Mutating a minibinder against a Caulobacteraceae protein kinase

The surface the binder covers on this target, a protein kinase from Caulobacteraceae, is built mostly from helices and the loops beside them, with hydrophobic side chains lying among polar and charged ones. The sequence used may be just one domain of the protein.

Target: MITQPTSIELIESVIRFIEERAAPQLKDRDAFHARVAVNALAAIKREIAGGAAAEDAQTARMAELLGHDGDWAALNTELCGKIRDGEISPTDPALLAHLKASIIDQVRIDQPQYAGLKTLAG

Starting binder, a helical miniprotein of 68 residues: SPSRAEEVFARAYLALNSGDPEAMERALRALERLAEEIEDEDDEEEAEILVQYLKAKLNFRRRNPGFQ

The predicted pose of the binder on its target:
């Protein structure tokens, strides 16, 4: 199906190059900065990987809230418009559940070791 | 009829989803005021988590203004 490397595959290739080939030839501050670069790329990889799964779940919830299918961008635009126009209350329980789940998705991407995740996720 | 706590939490979640720094600052202040009144242990912990996450998002923007 996919005939070109995904962003995740590209990031993994760069990480592998740095860890296996570049970083061993560096010393002191440069070796430290190479490790920082790898950590930054790993965080981006987590964002992309978790973002795809989160996007699918978010899309499904928005489709249910709005009563029809659509892609993430179209549904999100419509949802925001309805909140702004007062057609959906900002405290609607289904809307709040959707927004909270979306923030939990983002926290898992940003800070996967955050202890508060257990409390948020309930 | 949502409670005051539910409205404050809803606004915090909306602000975080929008990414609007001004909305996030308003939500942070509202959460800090709510925390002084919260008696429910789960609500207090949720408020604390949201306060910490809002502060982290806002502090990152202050240190990296070109990043948005």
């Amino acid at each position: 199906m996919i005939t070109q490397p995904t962003s995740i595959e590209l990031i993994e290739s760069v990480i592998r190059f740095i860890e296996e080939r570049a970083a061993p030839q560096l010393k002191d501050r440069d070796a430290f900065h190479a490790r920082v670069a790898v950590n930054a790329l790993a965080a981006i990889k987590r964002e992309i990987a978790g973002g795809a799964a989160a996007e699918d779940a978010q899309t499904a919830r928005m489709a249910e809230l709005l009563g029809h299918d659509g892609d993430w961008a179209a549904l999100n635009t419509e949802l925001c418009g309805k909140i702004r126009d007062g057609e959906i209350s900002p405290t609607d329980p289904a809307l709040l559940a959707h927004l909270k789940a979306s923030i939990i998705d983002q926290v898992r991407i940003d800070q996967p070791q955050y202890a508060g995740l257990k409390t948020l996720a309930g | 009829s949502p409670s005051r706590a539910e409205e404050v939490f809803a606004r915090a979640y909306l602000a975080l989803n929008s990414g609007d720094p001004e909305a996030m600052e308003r939500a942070l202040r509202a959460l800090e005021r709510l925390a002084e009144e919260i008696e429910d242990e789960d609500d207090e912990e949720e408020a604390e988590i949201l306060v910490q996450y809002l502060k982290a998002k806002l502090n990152f923007r202050r240190r990296n203004p070109g990043f948005q």

Nothing here is measured in the lab: both the structures and the effect of each mutation are computed. Each mutant is made from the best design so far, the template, and compared with it. Mutations are always in the binder. The first template is the starting binder, which the calculation cannot place on the target with confidence.

1. N17I leaves predicted binding essentially unchanged. It trades a polar amide on the binder's first helix for a branched hydrophobic side chain. Neither version settles into a reliable pose, so there are no contacts to compare, and the template keeps N17.

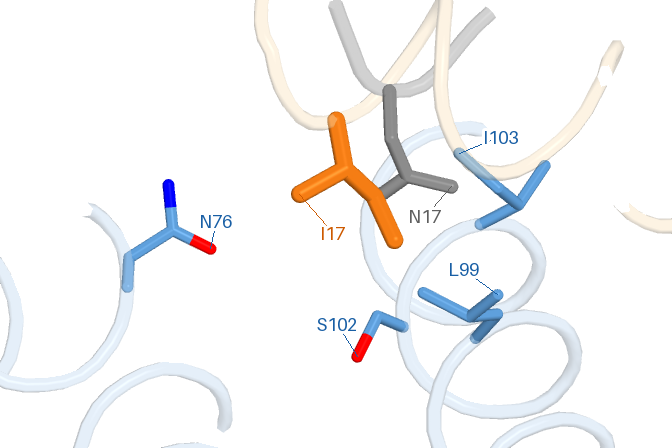
N17I near target N76, L99, S102 and I103, with the old side chain gray, the new one orange and target residues blue, as in all the close-ups. Only one of the repeated predictions is pictured each time, with dashes for its possible hydrogen bonds; the description keeps to bonds found in a majority of the models.

2. L14F is predicted to bind far more tightly. The binder now has a defined pose, with F14 on the first helix resting against target C80, I83 and R84. Cysteine, isoleucine and the aliphatic stem of an arginine make a good bed for an aromatic ring, and the broader side chain probably gives this poorly anchored binder a foothold. This mutant becomes the template.

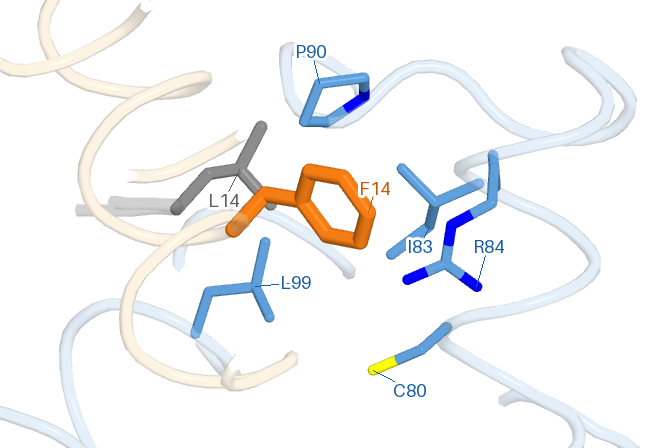
L14F among target C80, I83, R84, P90 and L99.

3. S18T+I49A improves predicted binding. On the first helix, S18 lay against target C80, whereas T18 only grazes C80 and R84. On the third, I49 packed against target Y114 and L120; A49 meets T119 and L120 and makes a backbone hydrogen bond to Y114. Contacts shift elsewhere too. Binder F14, N17 and L50 pick up target L99, I103 and L120, respectively, while binder D42 and E45 lose their hold on T119 and E46 leaves L120. The smaller alanine may let the binder reseat itself, but the two mutations cannot be separated. Both are carried forward.

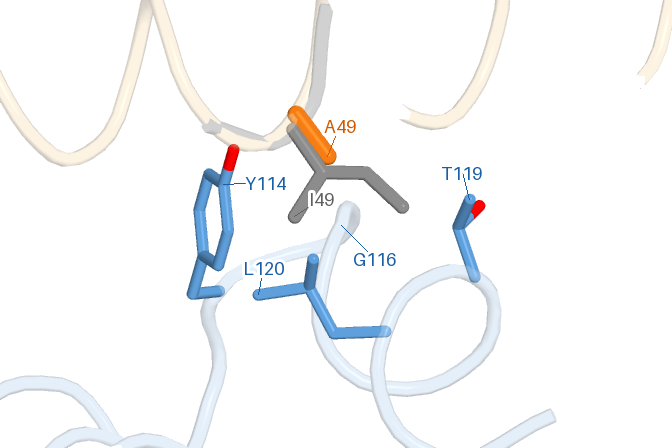
I49A with target Y114, G116, T119 and L120, the old binder superposed on the new pose.

4. With F14Q, predicted binding is sharply reduced. The ring lay against target C80, I83, R84 and L99, and with glutamine in its place the binder has no dependable pose. An amide is presumably too polar for this largely hydrophobic patch, where it would give up water and get little in return. F14 stays.

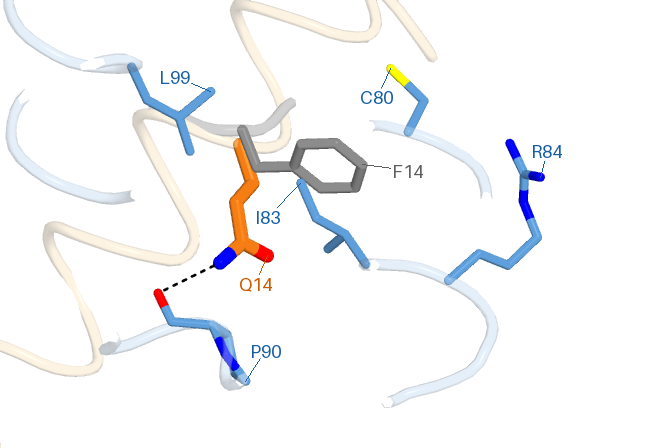
F14Q beside target C80, I83, R84, P90 and L99.

5. L50A is expected to hurt badly. L50, on the third helix, packs against target L120, and cutting it back to a methyl group leaves the pose uncertain. Alanine probably cannot reach far enough to maintain this leucine-to-leucine packing. The template keeps L50.

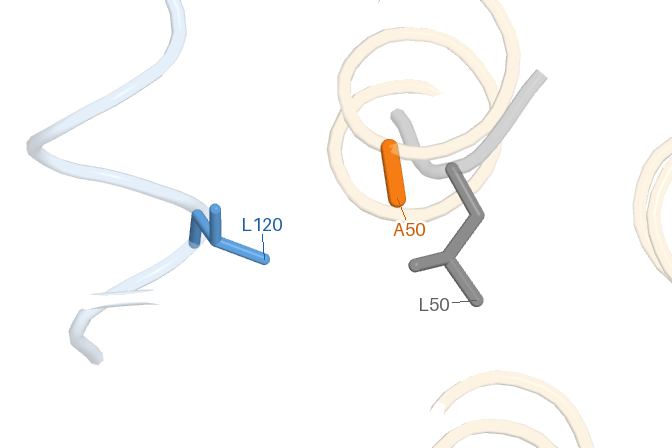
L50A opposite target L120.

6. Y53I is predicted to bind more weakly. Y53 reaches from the third helix to target I103, V107, Q111 and Y114 and hydrogen-bonds to D110. Isoleucine keeps V107 and Y114 and adds L120, but has neither the ring's reach nor its hydroxyl. The salt bridge from binder K57 to target D110 also goes, as does the packing of binder F14 on target L99 and binder L50 on target L120. Tyrosine seems to suit a site that is part greasy and part polar, and it is retained.

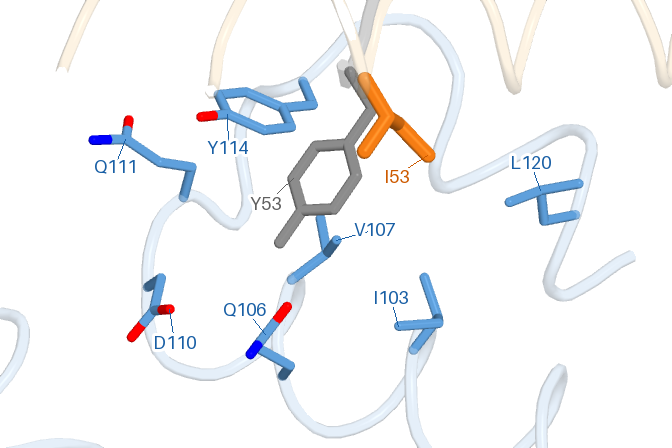
Y53I with target I103, Q106, V107, D110, Q111, Y114 and L120.

7. Y13E+N64G is strongly disfavored by the calculation. Y13, on the first helix, covers target L99, K100 and I103, while N64 sits in a binder loop with no lasting target contact. The mutant cannot be placed reliably. Putting a carboxylate where a ring met hydrophobic side chains is the likelier cause, although a glycine could also loosen the loop. Neither mutation is kept.

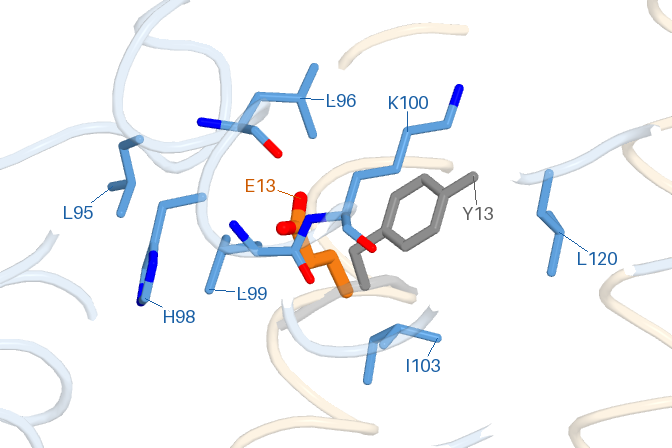
Y13E superposed on the template's pose, with target L95, L96, H98, L99, K100, I103 and L120.

8. E46I brings a large drop in predicted binding. E46, on the third helix, forms a salt bridge with target K100. Isoleucine cannot pair with that charge, and the mutant has no well-defined pose. The ion pair may help fix the helix's position on the target, and isoleucine also packs quite differently from a flexible glutamate. E46 remains.

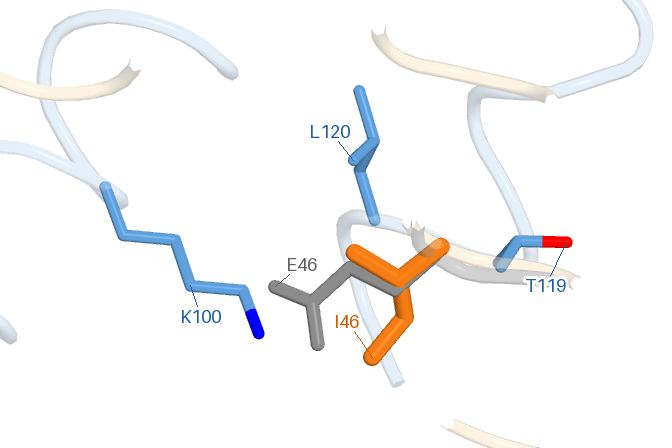
E46I superposed on the template's pose, near target K100, T119 and L120.

9. Y13L+Y53V is predicted to bind far more weakly. Both rings give way to smaller aliphatic groups, one over target L99, K100 and I103 and the other at the site around V107, D110 and Y114, and no convincing pose survives. Hydrophobic character alone appears insufficient for this pair of positions. Y53I was already unfavorable, so the cost of Y13L by itself is unknown. Both tyrosines stay.

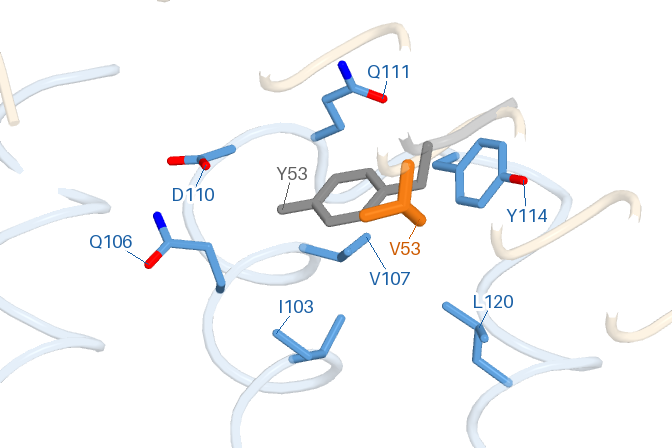
Y53V with target I103, Q106, V107, D110, Q111, Y114 and L120.

10. Y13D is expected to hurt severely. Here position 13 changes alone, and that is enough to lose the pose. A short, charged aspartate presumably cannot cover target L99 and I103 as the ring does, and the nearby positive charge of K100 does not rescue it. This also points to Y13E as the main trouble in mutant 7. The template is unchanged.

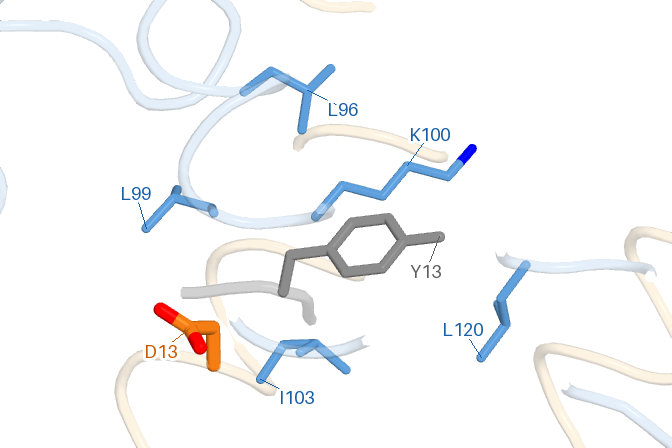
Y13D superposed on the template's pose, with target L96, L99, K100, I103 and L120.

11. Predicted binding is reduced for E45Y+Q52V. Both positions lie on the third helix. Y45 merely brushes target T119, as E45 did, and V52 packs on target Y114, as Q52 did. The contacts therefore do not explain the decline, and it cannot be assigned to either mutation. Both are dropped.

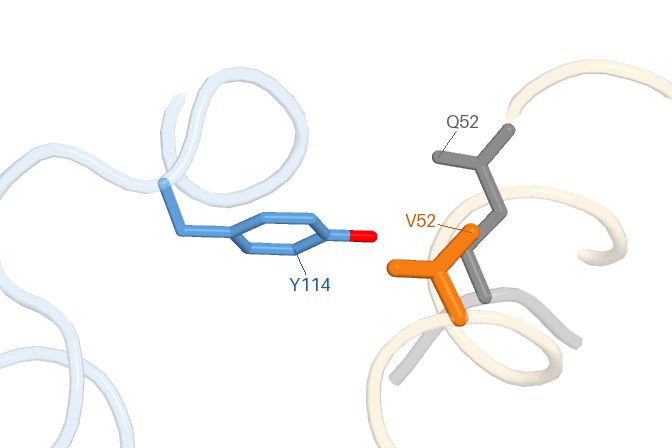
Q52V next to target Y114.

12. The calculation heavily disfavors E46A+L50Q. The pair removes the charge that meets target K100 and puts a polar amide where leucine packed against target L120, leaving the binder without a trustworthy pose. Each position has already proved sensitive alone, so either mutation might be sufficient. E46 and L50 are retained.

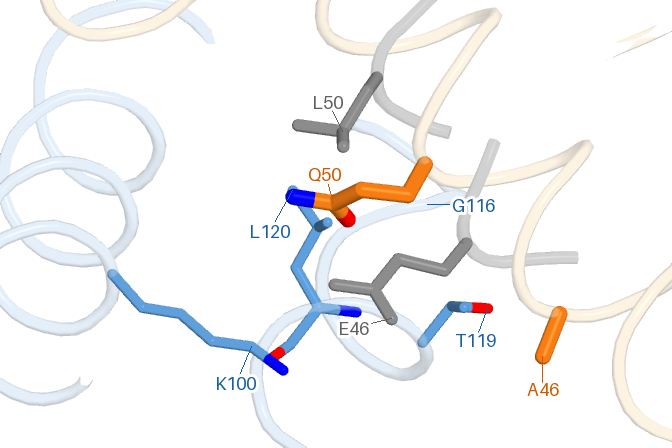
E46A+L50Q superposed on the template's pose, with target K100, G116, T119 and L120.

13. E48M makes no appreciable difference to predicted binding. Glutamate and methionine alike only skim target Y114 from this spot on the third helix. The side chain seems too peripheral for its charge or greasiness to matter, and the template keeps E48.

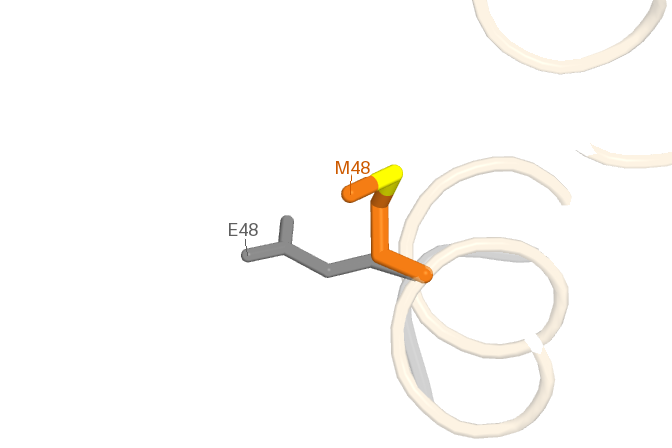
E48M, with no target residue close enough to be drawn.

14. N17Y is predicted to bind more tightly. N17, on the first helix, packed against target L99 and I103 and hydrogen-bonded to the L99 backbone. Tyrosine gives up that bond and the I103 contact, but spreads over target N76, C80, H98, L99 and S102 and hydrogen-bonds to N76 and H98. Binder Y13 also gains target L96, while binder Y53 loses I103. A long ring with a polar tip seems well matched to this mixed surface. The neutral result for N17I is a poor comparison, since that binder had no settled pose. N17Y joins the template.

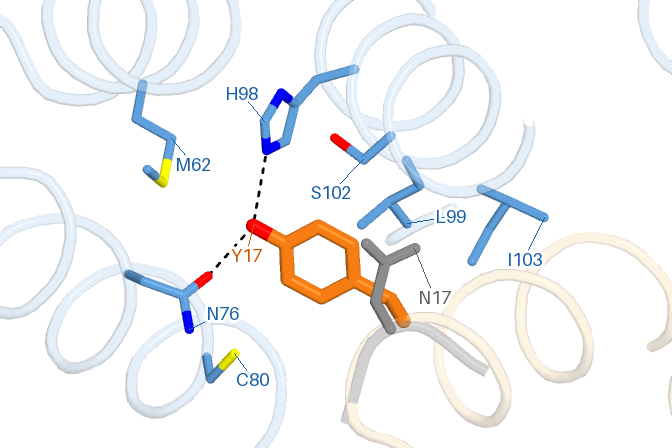
N17Y among target M62, N76, C80, H98, L99, S102 and I103.

15. Q52L is expected to hurt. Leucine packs against target Y114 just as glutamine does. Elsewhere, binder Y53 regains target I103, and F67 in the binder's tail loses target V36. These shifts offer no clear explanation. Taken with mutant 11, the result hints that position 52 prefers its polar amide to an aliphatic group, and Q52 stays.

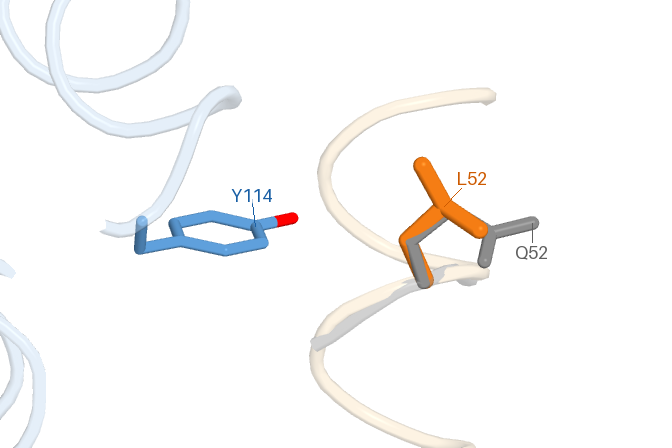
Q52L next to target Y114.

16. R11G leaves predicted binding about where it was. R11, on the first helix, leans against target P90. Glycine makes no consistent contact, and binder E7 loses its packing on target T91 as well. These contacts with the target's loop appear to contribute little. With no gain, R11 is kept.

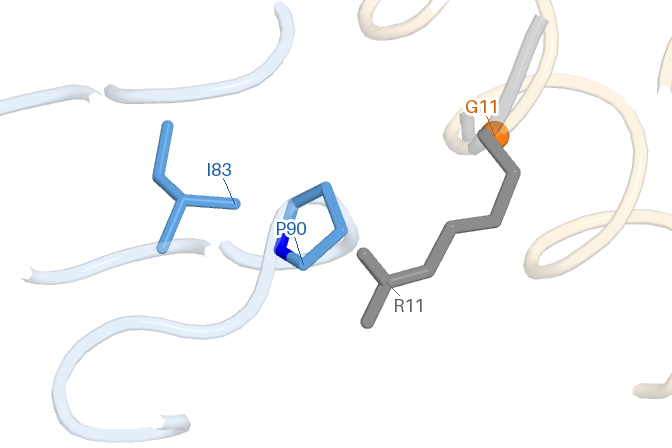
R11G near target I83 and P90.

17. L54I is neutral in the calculation. Neither isomer makes a persistent contact with the target from this position on the third helix, so the swap probably changes little at the interface. The template keeps L54.

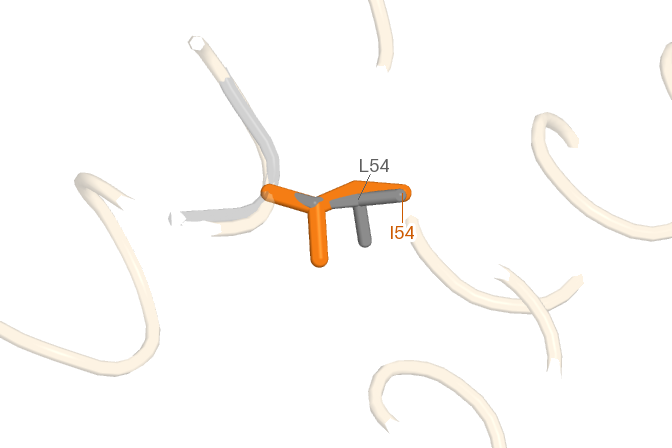
L54I, with no target residue near enough to be drawn.

18. For F9L+F14L, predicted binding is about the same. Position 9, on the first helix, has no regular target contact with either residue. L14 keeps target I83 and L99 and adds P90, but loses C80 and R84, while binder E7 again lets go of target T91. This qualifies mutant 2: leucine at 14 is tolerated in this template, at least alongside F9L. Perhaps the later mutations, including Y17 with its own contact to target C80, now steady the pose enough to make the ring dispensable. Neither mutation is adopted.

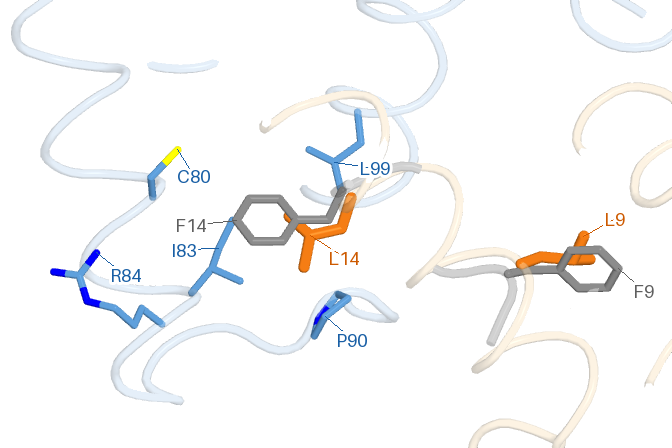
F9L+F14L, with target C80, I83, R84, P90 and L99.

19. V51I has little effect on predicted binding. Neither valine nor the slightly larger isoleucine steadily touches the target from this third-helix position. Binder E7 loses target T91 here too, again at no evident cost. V51 stays.

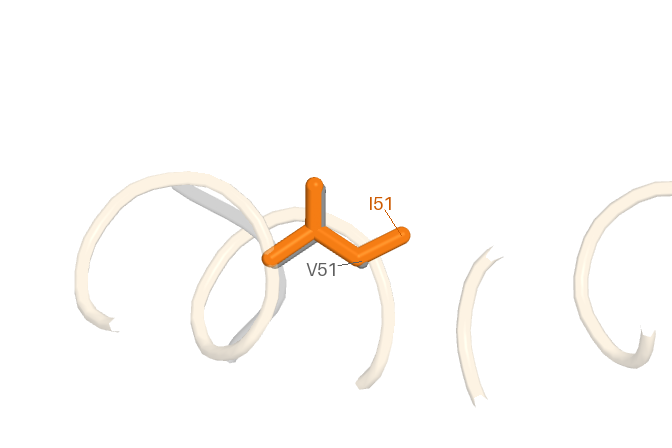
V51I, with no target residue within drawing range.

The best design overall is mutant 14, which carries L14F+N17Y+S18T+I49A. It is predicted to bind far more tightly than the starting binder, and its interface is modelled with confidence.

Final binder: SPSRAEEVFARAYFALYTGDPEAMERALRALERLAEEIEDEDDEEEAEALVQYLKAKLNFRRRNPGFQ

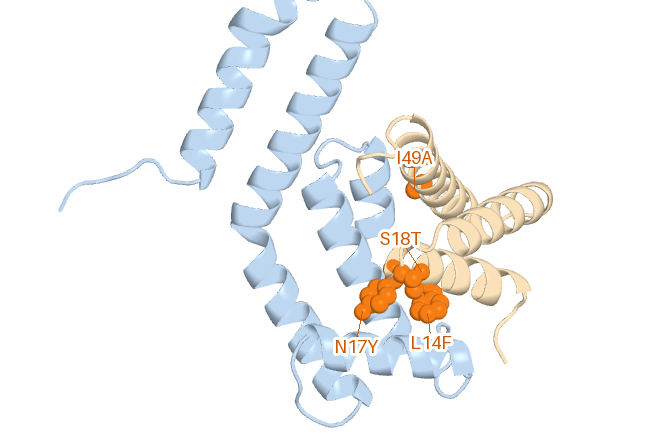
The whole final complex, with the target pale blue, the binder pale orange and the side chains that differ from the start as orange spheres.

On the binder's first helix, the predictions favor large side chains at 13, 14 and 17. Tyrosine at 13 covers target L96, K100 and I103, and an acidic replacement is strongly disfavored. Position 14 needs a sizable hydrophobic group against target I83 and L99: phenylalanine establishes the pose, leucine appears adequate once the other improvements are present, and glutamine should be avoided. At 17, the calculation prefers a tyrosine that both packs and hydrogen-bonds to target N76 and H98.

On the third helix, the predictions favor glutamate at 46 to pair with target K100, leucine at 50 to reach L120, and tyrosine at 53 to lie against V107, Q111 and Y114 while hydrogen-bonding to D110, which also pairs with binder K57. Alanine at 49 fits beside target T119 and L120, though its predicted benefit is seen only together with S18T. Glutamine is preferred at 52, for reasons the contacts do not reveal.

The changes to avoid, as computed, are removing the charge at binder position 46, shrinking 50, and placing aliphatic residues at 52 or 53. The substitutions tried at 9, 11, 48, 51 and 54 make little difference. What the predictions favor on this target is well-filled hydrophobic patches, with tyrosine hydroxyls and complementary charges meeting the polar residues around them.